A binder for this Hpt domain-containing protein from Breoghania sp. faces a problem of mixed chemistry. The site is largely helical, with greasy side chains lying among polar and charged ones. Covering it pushes water away from both kinds, and polar groups that lose water need new partners.

The target sequence: MSATGASSDSGKNGVPVDLAHLARHTFGDRGLQQEVLALFENQSAIWMERLKRAGDASELSEAAHSLKGSARGIGAWQVAELAERLEVDGKATVGRLSMLEGDKVPSQAARDLTRDLEEALGETNTFIKAFLEDSGSAAKGGEDGADMTLG

The starting design, a 68-residue minibinder: PPPSPRGFLLLVEFEGRSYWFTVDVDEDGEVESVLPLKNSEAIRNLSPEELARLHDKAYEEAREFLRQ

Here is the predicted structure of the unmutated complex.
């Protein structure tokens, strides 16, 4: 078995998406599973950009909340946990700074969590892309790949 | 149409089964729509009355989620 690419540090299996969870909630419906994962991947870039560009902690908390819900749905537990921590930090920052005039700027902890979240989401989306590529090429049927050789 | 920039995925438990919806959210932060995913074969097996009750539950859960 190839030793390269083996990553076993995350306890259960190191896979960014809990596939048993996803299979249980899609009932073996492969088309539904693919649609769910594709929707998550497409939306995650939007959520991440909103998190990175958020000028105040309220906007950051709102974007994190939506990402948390979607991540829990597909079984991306690490993404969901980091999103929850970011959401909590944003809400706490809004509450602490409510007496100050001006923007409620996200905390340094929020910046650090956003970086961690982007990394976890990147790993998750890399997994999703590979999963959909393997499944999607079979689902396309007769559409000919142009036999493109990179050279 | 593609999901809105403020939208999210919602997993709803209904009568012992799971159903998936996309939720679109308007600029005021309110639920604009809840739509079942296109490839959900489980939805196709529901009677019109069951589907209406599922949709109502999904809408309520989306609203509750946004209030948290």
């Amino acid at each position: 078995m190839s030793a390269t690419g083996a990553s076993s540090d995350s306890g259960k299996n190191g896979v960014p998406v809990d596939l048993a969870h996803l299979a249980r909630h899609t009932f073996g419906d492969r088309g539904l599973q693919q649609e769910v994962l594709a929707l998550f991947e497409n939306q995650s870039a939007i959520w991440m950009e909103r998190l990175k560009r958020a000028g105040d902690a309220s906007e950051l908390s709102e974007a994190a909340h939506s990402l948390k819900g979607s991540a829990r749905g597909i079984g991306a537990w690490q993404v969901a946990e980091l999103a929850e921590r970011l959401e909590v930090d944003g809400k706490a920052t809004v509450g602490r700074l409510s007496m100050l005039e001006g923007d409620k700027v996200p905390s340094q902890a929020a910046r650090d969590l956003t970086r961690d979240l982007e990394e976890a989401l990147g790993e998750t989306n890399t997994f999703i892309k590979a999963f959909l590529e393997d499944s999607g090429s079979a689902a396309k049927g007769g559409e000919d790949g142009a036999d493109m050789t990179l050279g | 149409p593609p999901p809105s920039p403020r939208g999210f995925l919602l997993l709803v438990e209904f009568e012992g089964r799971s159903y998936w919806f996309t939720v679109d959210v308007d600029e005021d932060g309110e639920v604009e729509s809840v739509l079942p995913l296109k490839n959900s074969e489980a939805i196709r097996n529901l009677s019109p009355e069951e589907l209406a009750r599922l949709h109502d539950k999904a809408y309520e859960e989306a609203r509750e989620f946004l209030r948290q």

All structures and binding effects here are computed, and none has been measured. Substitutions are always in the binder, and each variant is compared with the baseline, the best design up to that point.

## Variant 1: Around the tryptophan

Q: Binder Trp20, on the second strand, nestles among target Leu22, His25, Thr26, Leu32, Val36, Gly73 and Ile74. Binder Leu11 also meets target His25. What follows from Trp20Phe and Leu11Pro, with the peripheral Thr22Asn and Ile43Gln?

A: The variant is a far poorer predicted binder, with no reliable placement on the target. Phenylalanine cannot make tryptophan's hydrogen bond to the target His25 backbone, and proline may disrupt the first strand.

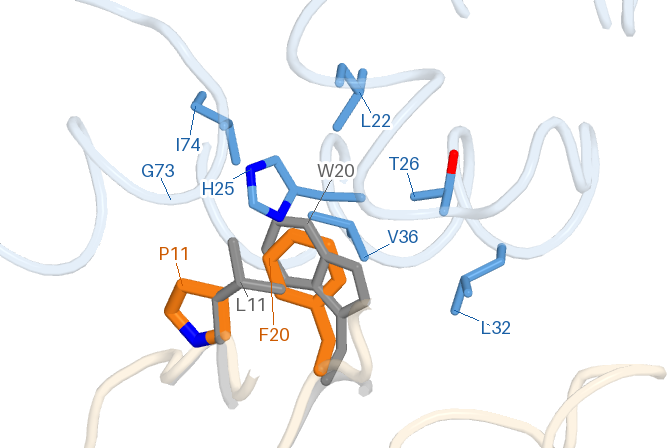
Trp20Phe and Leu11Pro, with old side chains gray, new ones orange, and target residues including His25, Leu32 and Ile74 blue. Throughout, dashed lines are the polar contacts of just the one model drawn; a bond that most other predictions lack is treated as absent in the text.

## Variant 2: A loop proline

Q: In a binder loop, Leu37 rests against target Leu32, Glu35, Val36 and Leu39, while binder Ser40 touches target Leu32. How do Leu37Pro and Ser40Val fare?

A: They are predicted to impair binding. Proline loses target Val36 and Leu39, and valine only grazes target Leu32, so the loop probably covers too little of this hydrophobic patch.

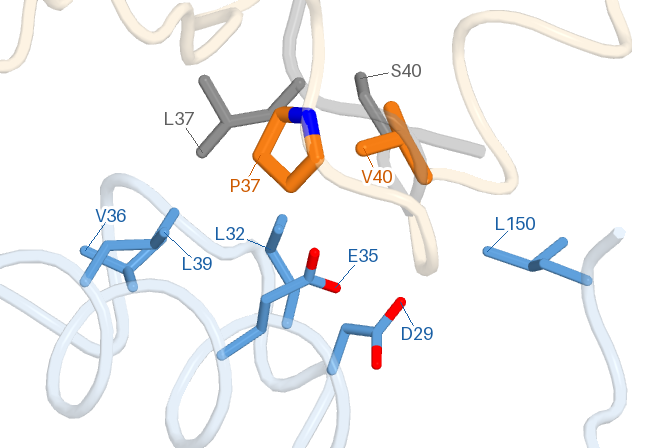
Leu37Pro and Ser40Val beside target Leu32, Glu35, Val36 and Leu39.

## Variant 3: Two positive charges

Q: Binder Leu9, on the first strand, lies against target Leu39 and Phe40, next to the patch under binder Leu37. What do Leu9Lys and Leu37Arg do?

A: The pair is predicted to be very harmful. No trustworthy complex emerges, plausibly because burying charges against hydrocarbon is costly.

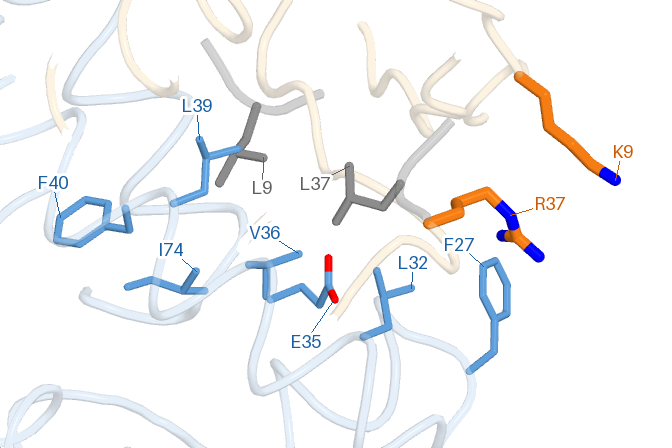
Leu9Lys and Leu37Arg with target Leu32, Val36, Leu39 and Phe40.

## Variant 4: An amide and a phenol

Q: Binder Thr22 skims target Leu39, and binder Phe65, on the second helix, covers target His65, Ser66 and Gly69. What comes of Thr22Asn with Phe65Tyr?

A: They are predicted to be harmless but bring no clear gain, so the baseline stays. Asparagine hydrogen-bonds to target Gln43, and tyrosine to the backbone of target His65 and Gly69. These bonds may merely repay the cost of displacing water.

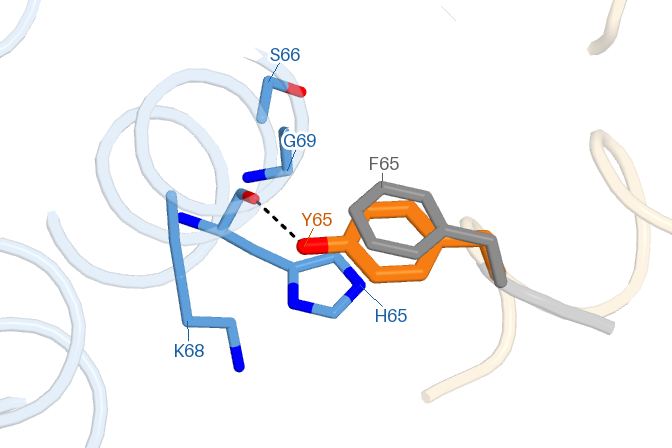
Phe65Tyr beside target His65, Ser66 and Gly69.

## Variant 5: Both ends of the chain

Q: Binder Gly7 makes a backbone hydrogen bond to target Trp47, which binder Phe8 brushes, while binder Pro3 has no lasting contact. How do Pro3Arg, Gly7Ser and Phe8Lys perform alongside Phe65Gln?

A: This is a much poorer predicted binder, without a dependable docking position. Losing two aromatic rings could weaken the fold or the interface, but no single substitution can be blamed.

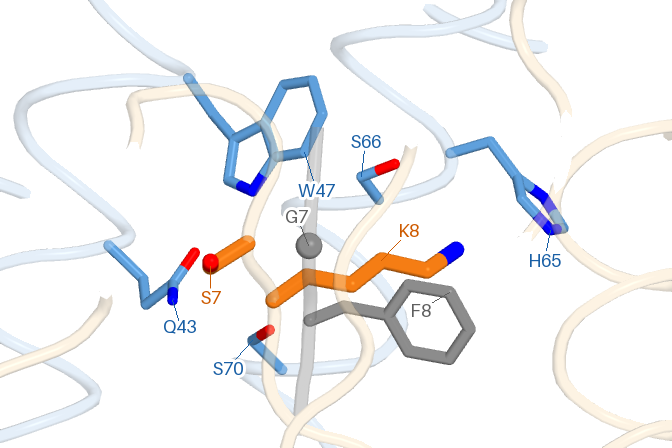
Phe8Lys and Gly7Ser with target Gln43, Trp47, Ser66 and Ser70.

## Variant 6: Along the first strand

Q: Leu9Val shortens the side chain touching target Leu39 and Phe40, and Glu13Arg reverses a charge at the fringe of target His25. What is their effect?

A: They are predicted to impair binding severely. Valine keeps target Leu39 and the backbone hydrogen bond to target Ser70 but falls short of Phe40, suggesting that reach matters here.

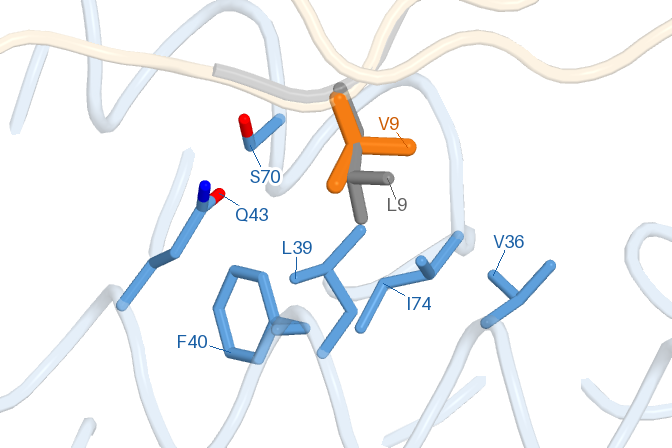
Leu9Val among target Leu39, Phe40 and Ser70.

## Variant 7: Two arginines

Q: Binder Arg6 lies against the like-charged target Arg50 and forms a salt bridge with target Glu62. Binder Arg17 leans on target Phe27. What happens with Arg6Phe and Arg17Ala?

A: The combination is predicted to be strongly harmful. Phenylalanine still meets target Arg50 but cannot form the salt bridge, and alanine hardly reaches target Phe27. Either loss could contribute.

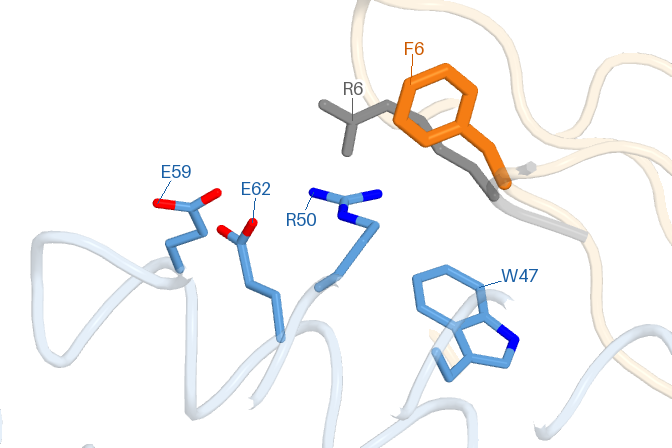
Arg6Phe near target Trp47, Arg50 and Glu62.

## Variant 8: Strand and helix

Q: Binder Gly7 and Glu41 hydrogen-bond through their backbones to target Trp47 and Asp29 respectively, while binder Phe8 and Glu13 make only glancing contact. What about Gly7Asn, Phe8Met, Glu13Asp and Glu41Gln?

A: The result is a poorer predicted binder. Asparagine gains a hydrogen bond to target Gln43 and methionine reaches target Ser66, but the Asp29 bond and contacts with target Arg50 disappear, perhaps outweighing those gains.

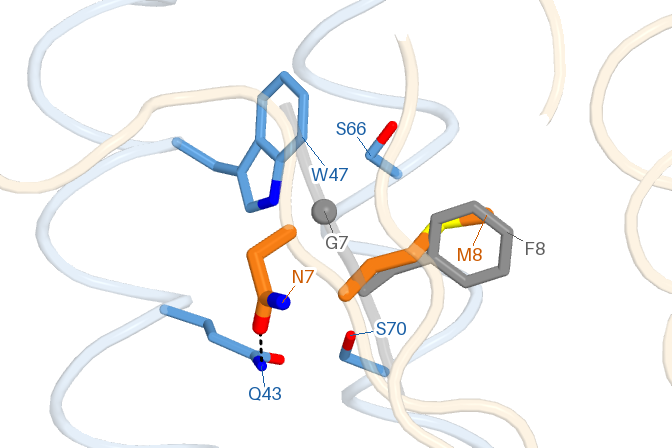
Phe8Met and Gly7Asn with target Gln43, Trp47 and Ser66.

## Variant 9: Two negative charges

Q: Binder Leu37 covers the greasy patch beside target Glu35, whereas binder Leu66 scarcely meets target His65. How do Leu37Glu and Leu66Glu turn out?

A: They are predicted to impair binding greatly. Binder Glu37 sits near target Glu35, which loses its hydrogen bonds to the backbone of binder Lys38 and Asn39. Repulsion probably unseats the loop.

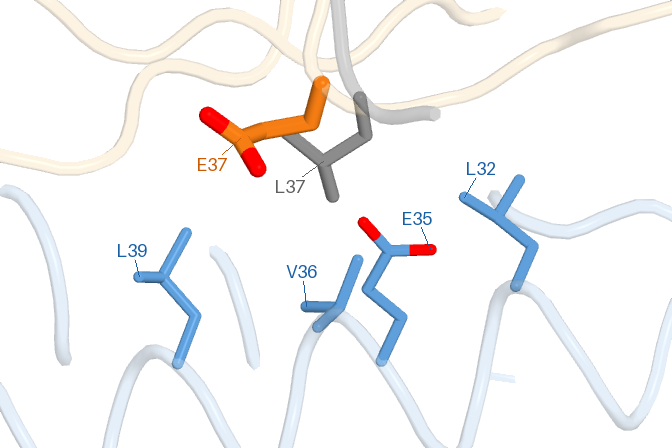
Leu37Glu beside target Leu32, Glu35, Val36 and Leu39.

## Variant 10: Across the interface

Q: Binder Arg6 and Glu41 each sit near a like charge, target Arg50 and Asp29. Binder Leu11 touches target His25, and binder Asn39 hydrogen-bonds to target Glu35. What do Arg6Tyr, Leu11Ile, Asn39Ser and Glu41Lys bring?

A: Together they are predicted to improve binding, and all four enter the baseline. Tyrosine lies against target Arg50 and lysine against target Asp29, isoleucine adds target Gly73, and serine keeps the Glu35 bonds. Relief of two repulsions is a plausible cause, though neither is tested alone.

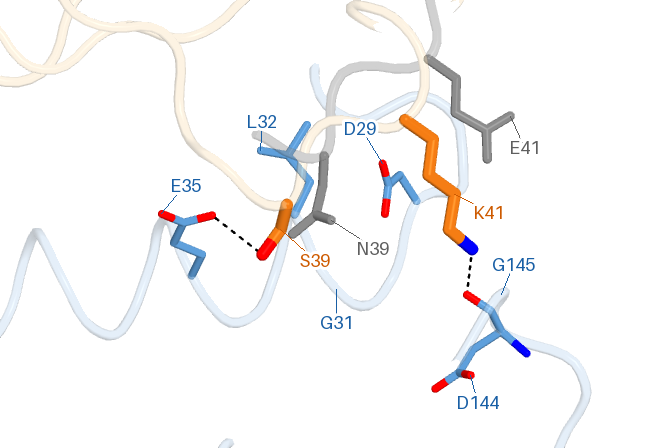
Asn39Ser and Glu41Lys near target Asp29, Gly31, Leu32 and Glu35.

## Variant 11: Two leucines

Q: Binder Leu9 and Leu37 between them cover target Leu32, Val36, Leu39 and Phe40. Where do Leu9Ala and Leu37Asn lead?

A: This variant is a far poorer predicted binder, and its position on the target is uncertain. Alanine is probably too short, and asparagine too polar, for that surface.

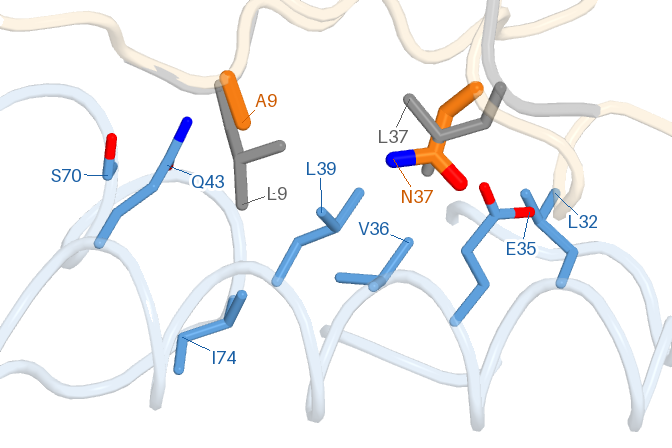
Leu9Ala and Leu37Asn, laid onto the earlier design's pose, with target Leu32, Val36, Leu39 and Ser70.

## Variant 12: Two small residues

Q: Binder Gly7 offers target Trp47 only its backbone, and binder Ser40 touches target Leu32. How does the design respond to Gly7Ser and Ser40Gln?

A: The pair is predicted to be helpful and is carried forward. Both contacts persist, serine adds target Gln43, and binder Tyr6 gains target Ile46, although binder Trp20 loses target Leu32. A closer fit where the first strand begins may explain the gain.

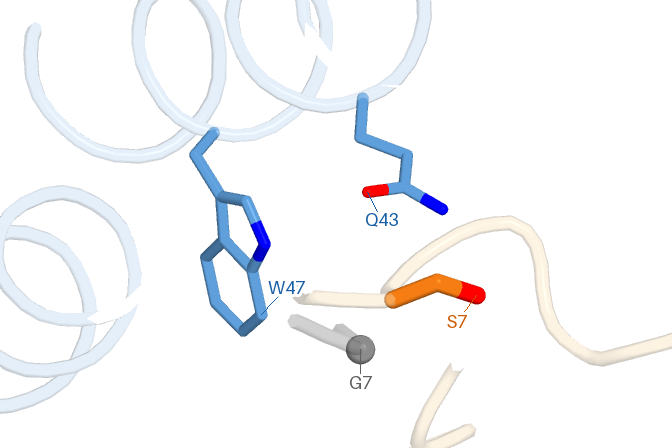
Gly7Ser beside target Gln43 and Trp47.

## Variant 13: An amide and an acid

Q: Binder Ser39 hydrogen-bonds to target Glu35, and binder Phe65 covers target His65 and Gly69. What results from Ser39Gln and Phe65Asp?

A: They are predicted to be very harmful. Glutamine loses the side-chain bond to Glu35, while aspartate hydrogen-bonds to target His65 but gives up the ring's packing. Binder Tyr6 and Ser7 also shed contacts, suggesting a wider shift.

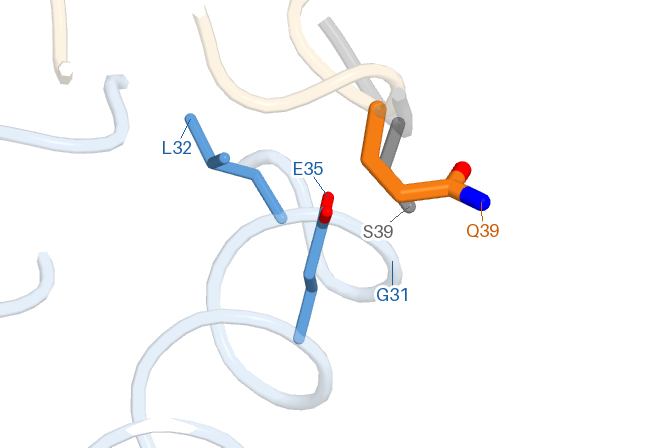
Ser39Gln with target Gly31, Leu32 and Glu35.

## Variant 14: A larger ring

Q: Binder Tyr6 spans target Ile46, Trp47 and Arg50, and the backbone of binder Lys38 bonds to target Glu35. How do Tyr6Trp and Lys38Asn compare?

A: They make a poorer predicted binder. The backbone bond survives, but tryptophan misses target Ile46, so the larger ring may fit less well.

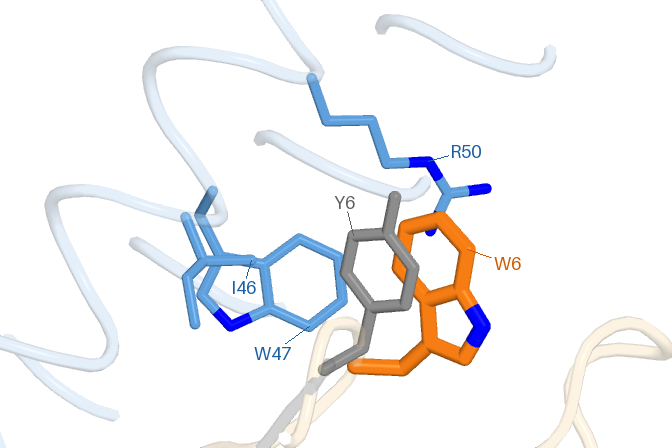
Tyr6Trp beside target Ile46, Trp47 and Arg50.

## Variant 15: Along the second strand

Q: Binder Arg17 rests on target Phe27, and binder Thr22 grazes target Leu39 and Gln43. What happens when Arg17Phe and Thr22Val make both hydrophobic?

A: The change is predicted to impair binding sharply. Phenylalanine still meets Phe27 and valine remains marginal, so local contacts explain little. Farther away, binder Tyr6 loses target Ile46 and binder Ser7 loses target Gln43.

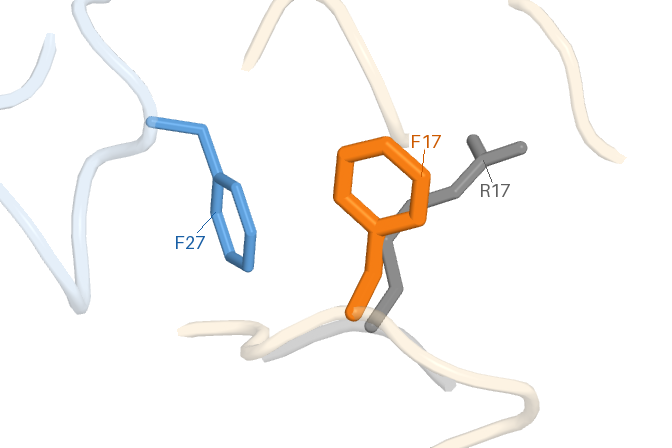
Arg17Phe next to target Phe27.

## Variant 16: Trading leucine and valine

Q: Binder Val25, on the second strand, only just reaches target Trp47, while binder Leu37 covers target Leu32, Glu35, Val36 and Leu39. What do Val25Leu and Leu37Val do?

A: The variant is a better predicted binder and becomes the baseline. Leucine now presses on Trp47, and valine keeps all its predecessor's partners. Binder Trp20 regains target Leu32, and binder Ser39 hydrogen-bonds to the backbone of target Gly31 and Leu32. The longer residue may fill a gap while the shorter lets the loop settle.

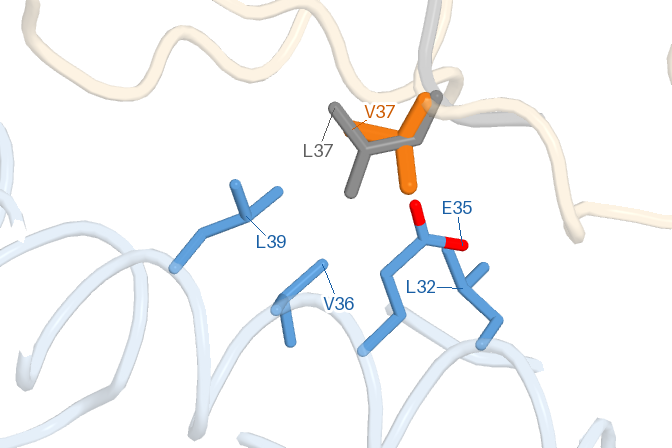
Leu37Val against target Leu32, Glu35, Val36 and Leu39.

## Variant 17: Loop and tail

Q: Binder Ser39 hydrogen-bonds to target Gly31, Leu32 and Glu35, and binder Gln68 makes a backbone bond to target Lys91. What is the effect of Ser39His and Gln68Asp?

A: They are predicted to be roughly neutral and are not kept. The Lys91 bond remains, while histidine trades serine's hydrogen bonds for packing against Glu35. The contacts do not show why this costs so little.

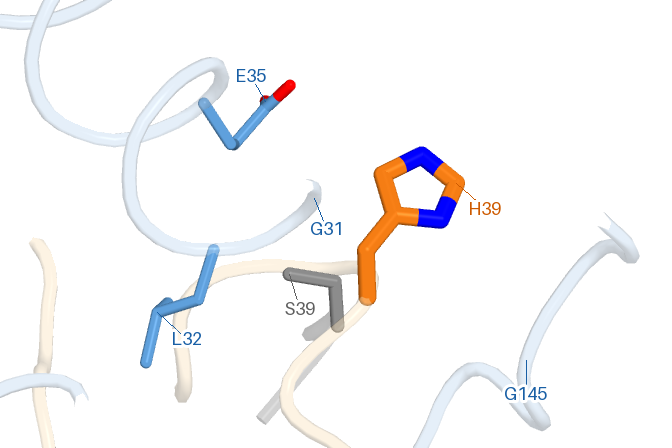
Ser39His near target Gly31, Leu32 and Glu35.

## What this target wants

The best design is variant 16, a far better predicted binder than the start, with a confidently modelled interface. It carries Arg6Tyr, Gly7Ser, Leu11Ile, Val25Leu, Leu37Val, Asn39Ser, Ser40Gln and Glu41Lys.

Its sequence: PPPSPYSFLLIVEFEGRSYWFTVDLDEDGEVESVLPVKSQKAIRNLSPEELARLHDKAYEEAREFLRQ

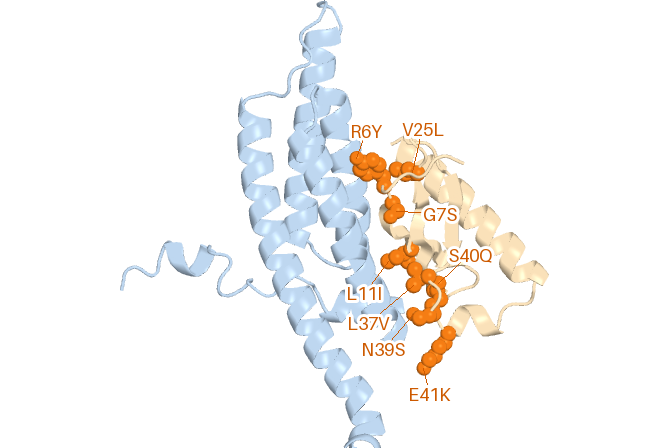
The final complex, with the target pale blue, the binder pale orange, and side chains that differ from the start as orange spheres.

Because substitutions come in groups, preferences at single positions are inferences. The predictions favor a hydrophobic centre: binder Trp20 among target Leu22, His25, Val36 and Ile74, a leucine at binder position 9 to reach target Phe40, and valine or leucine at binder position 37 over target Leu32, Val36 and Leu39.

Around that centre, they favor binder Tyr6 and Leu25 against target Trp47, binder Ser7 and Ser39 hydrogen-bonding to target Gln43 and Glu35, and binder Lys41 beside target Asp29. They also favor keeping binder Arg17 on target Phe27, and phenylalanine or tyrosine at binder position 65 over target Gly69.

In the binder, the predictions argue against shortening or charging position 9, putting proline or a polar or charged residue at 37, and removing the ring at 65. Extra hydrophobic bulk brings no automatic predicted gain, since each side chain has to fit the surface in front of it.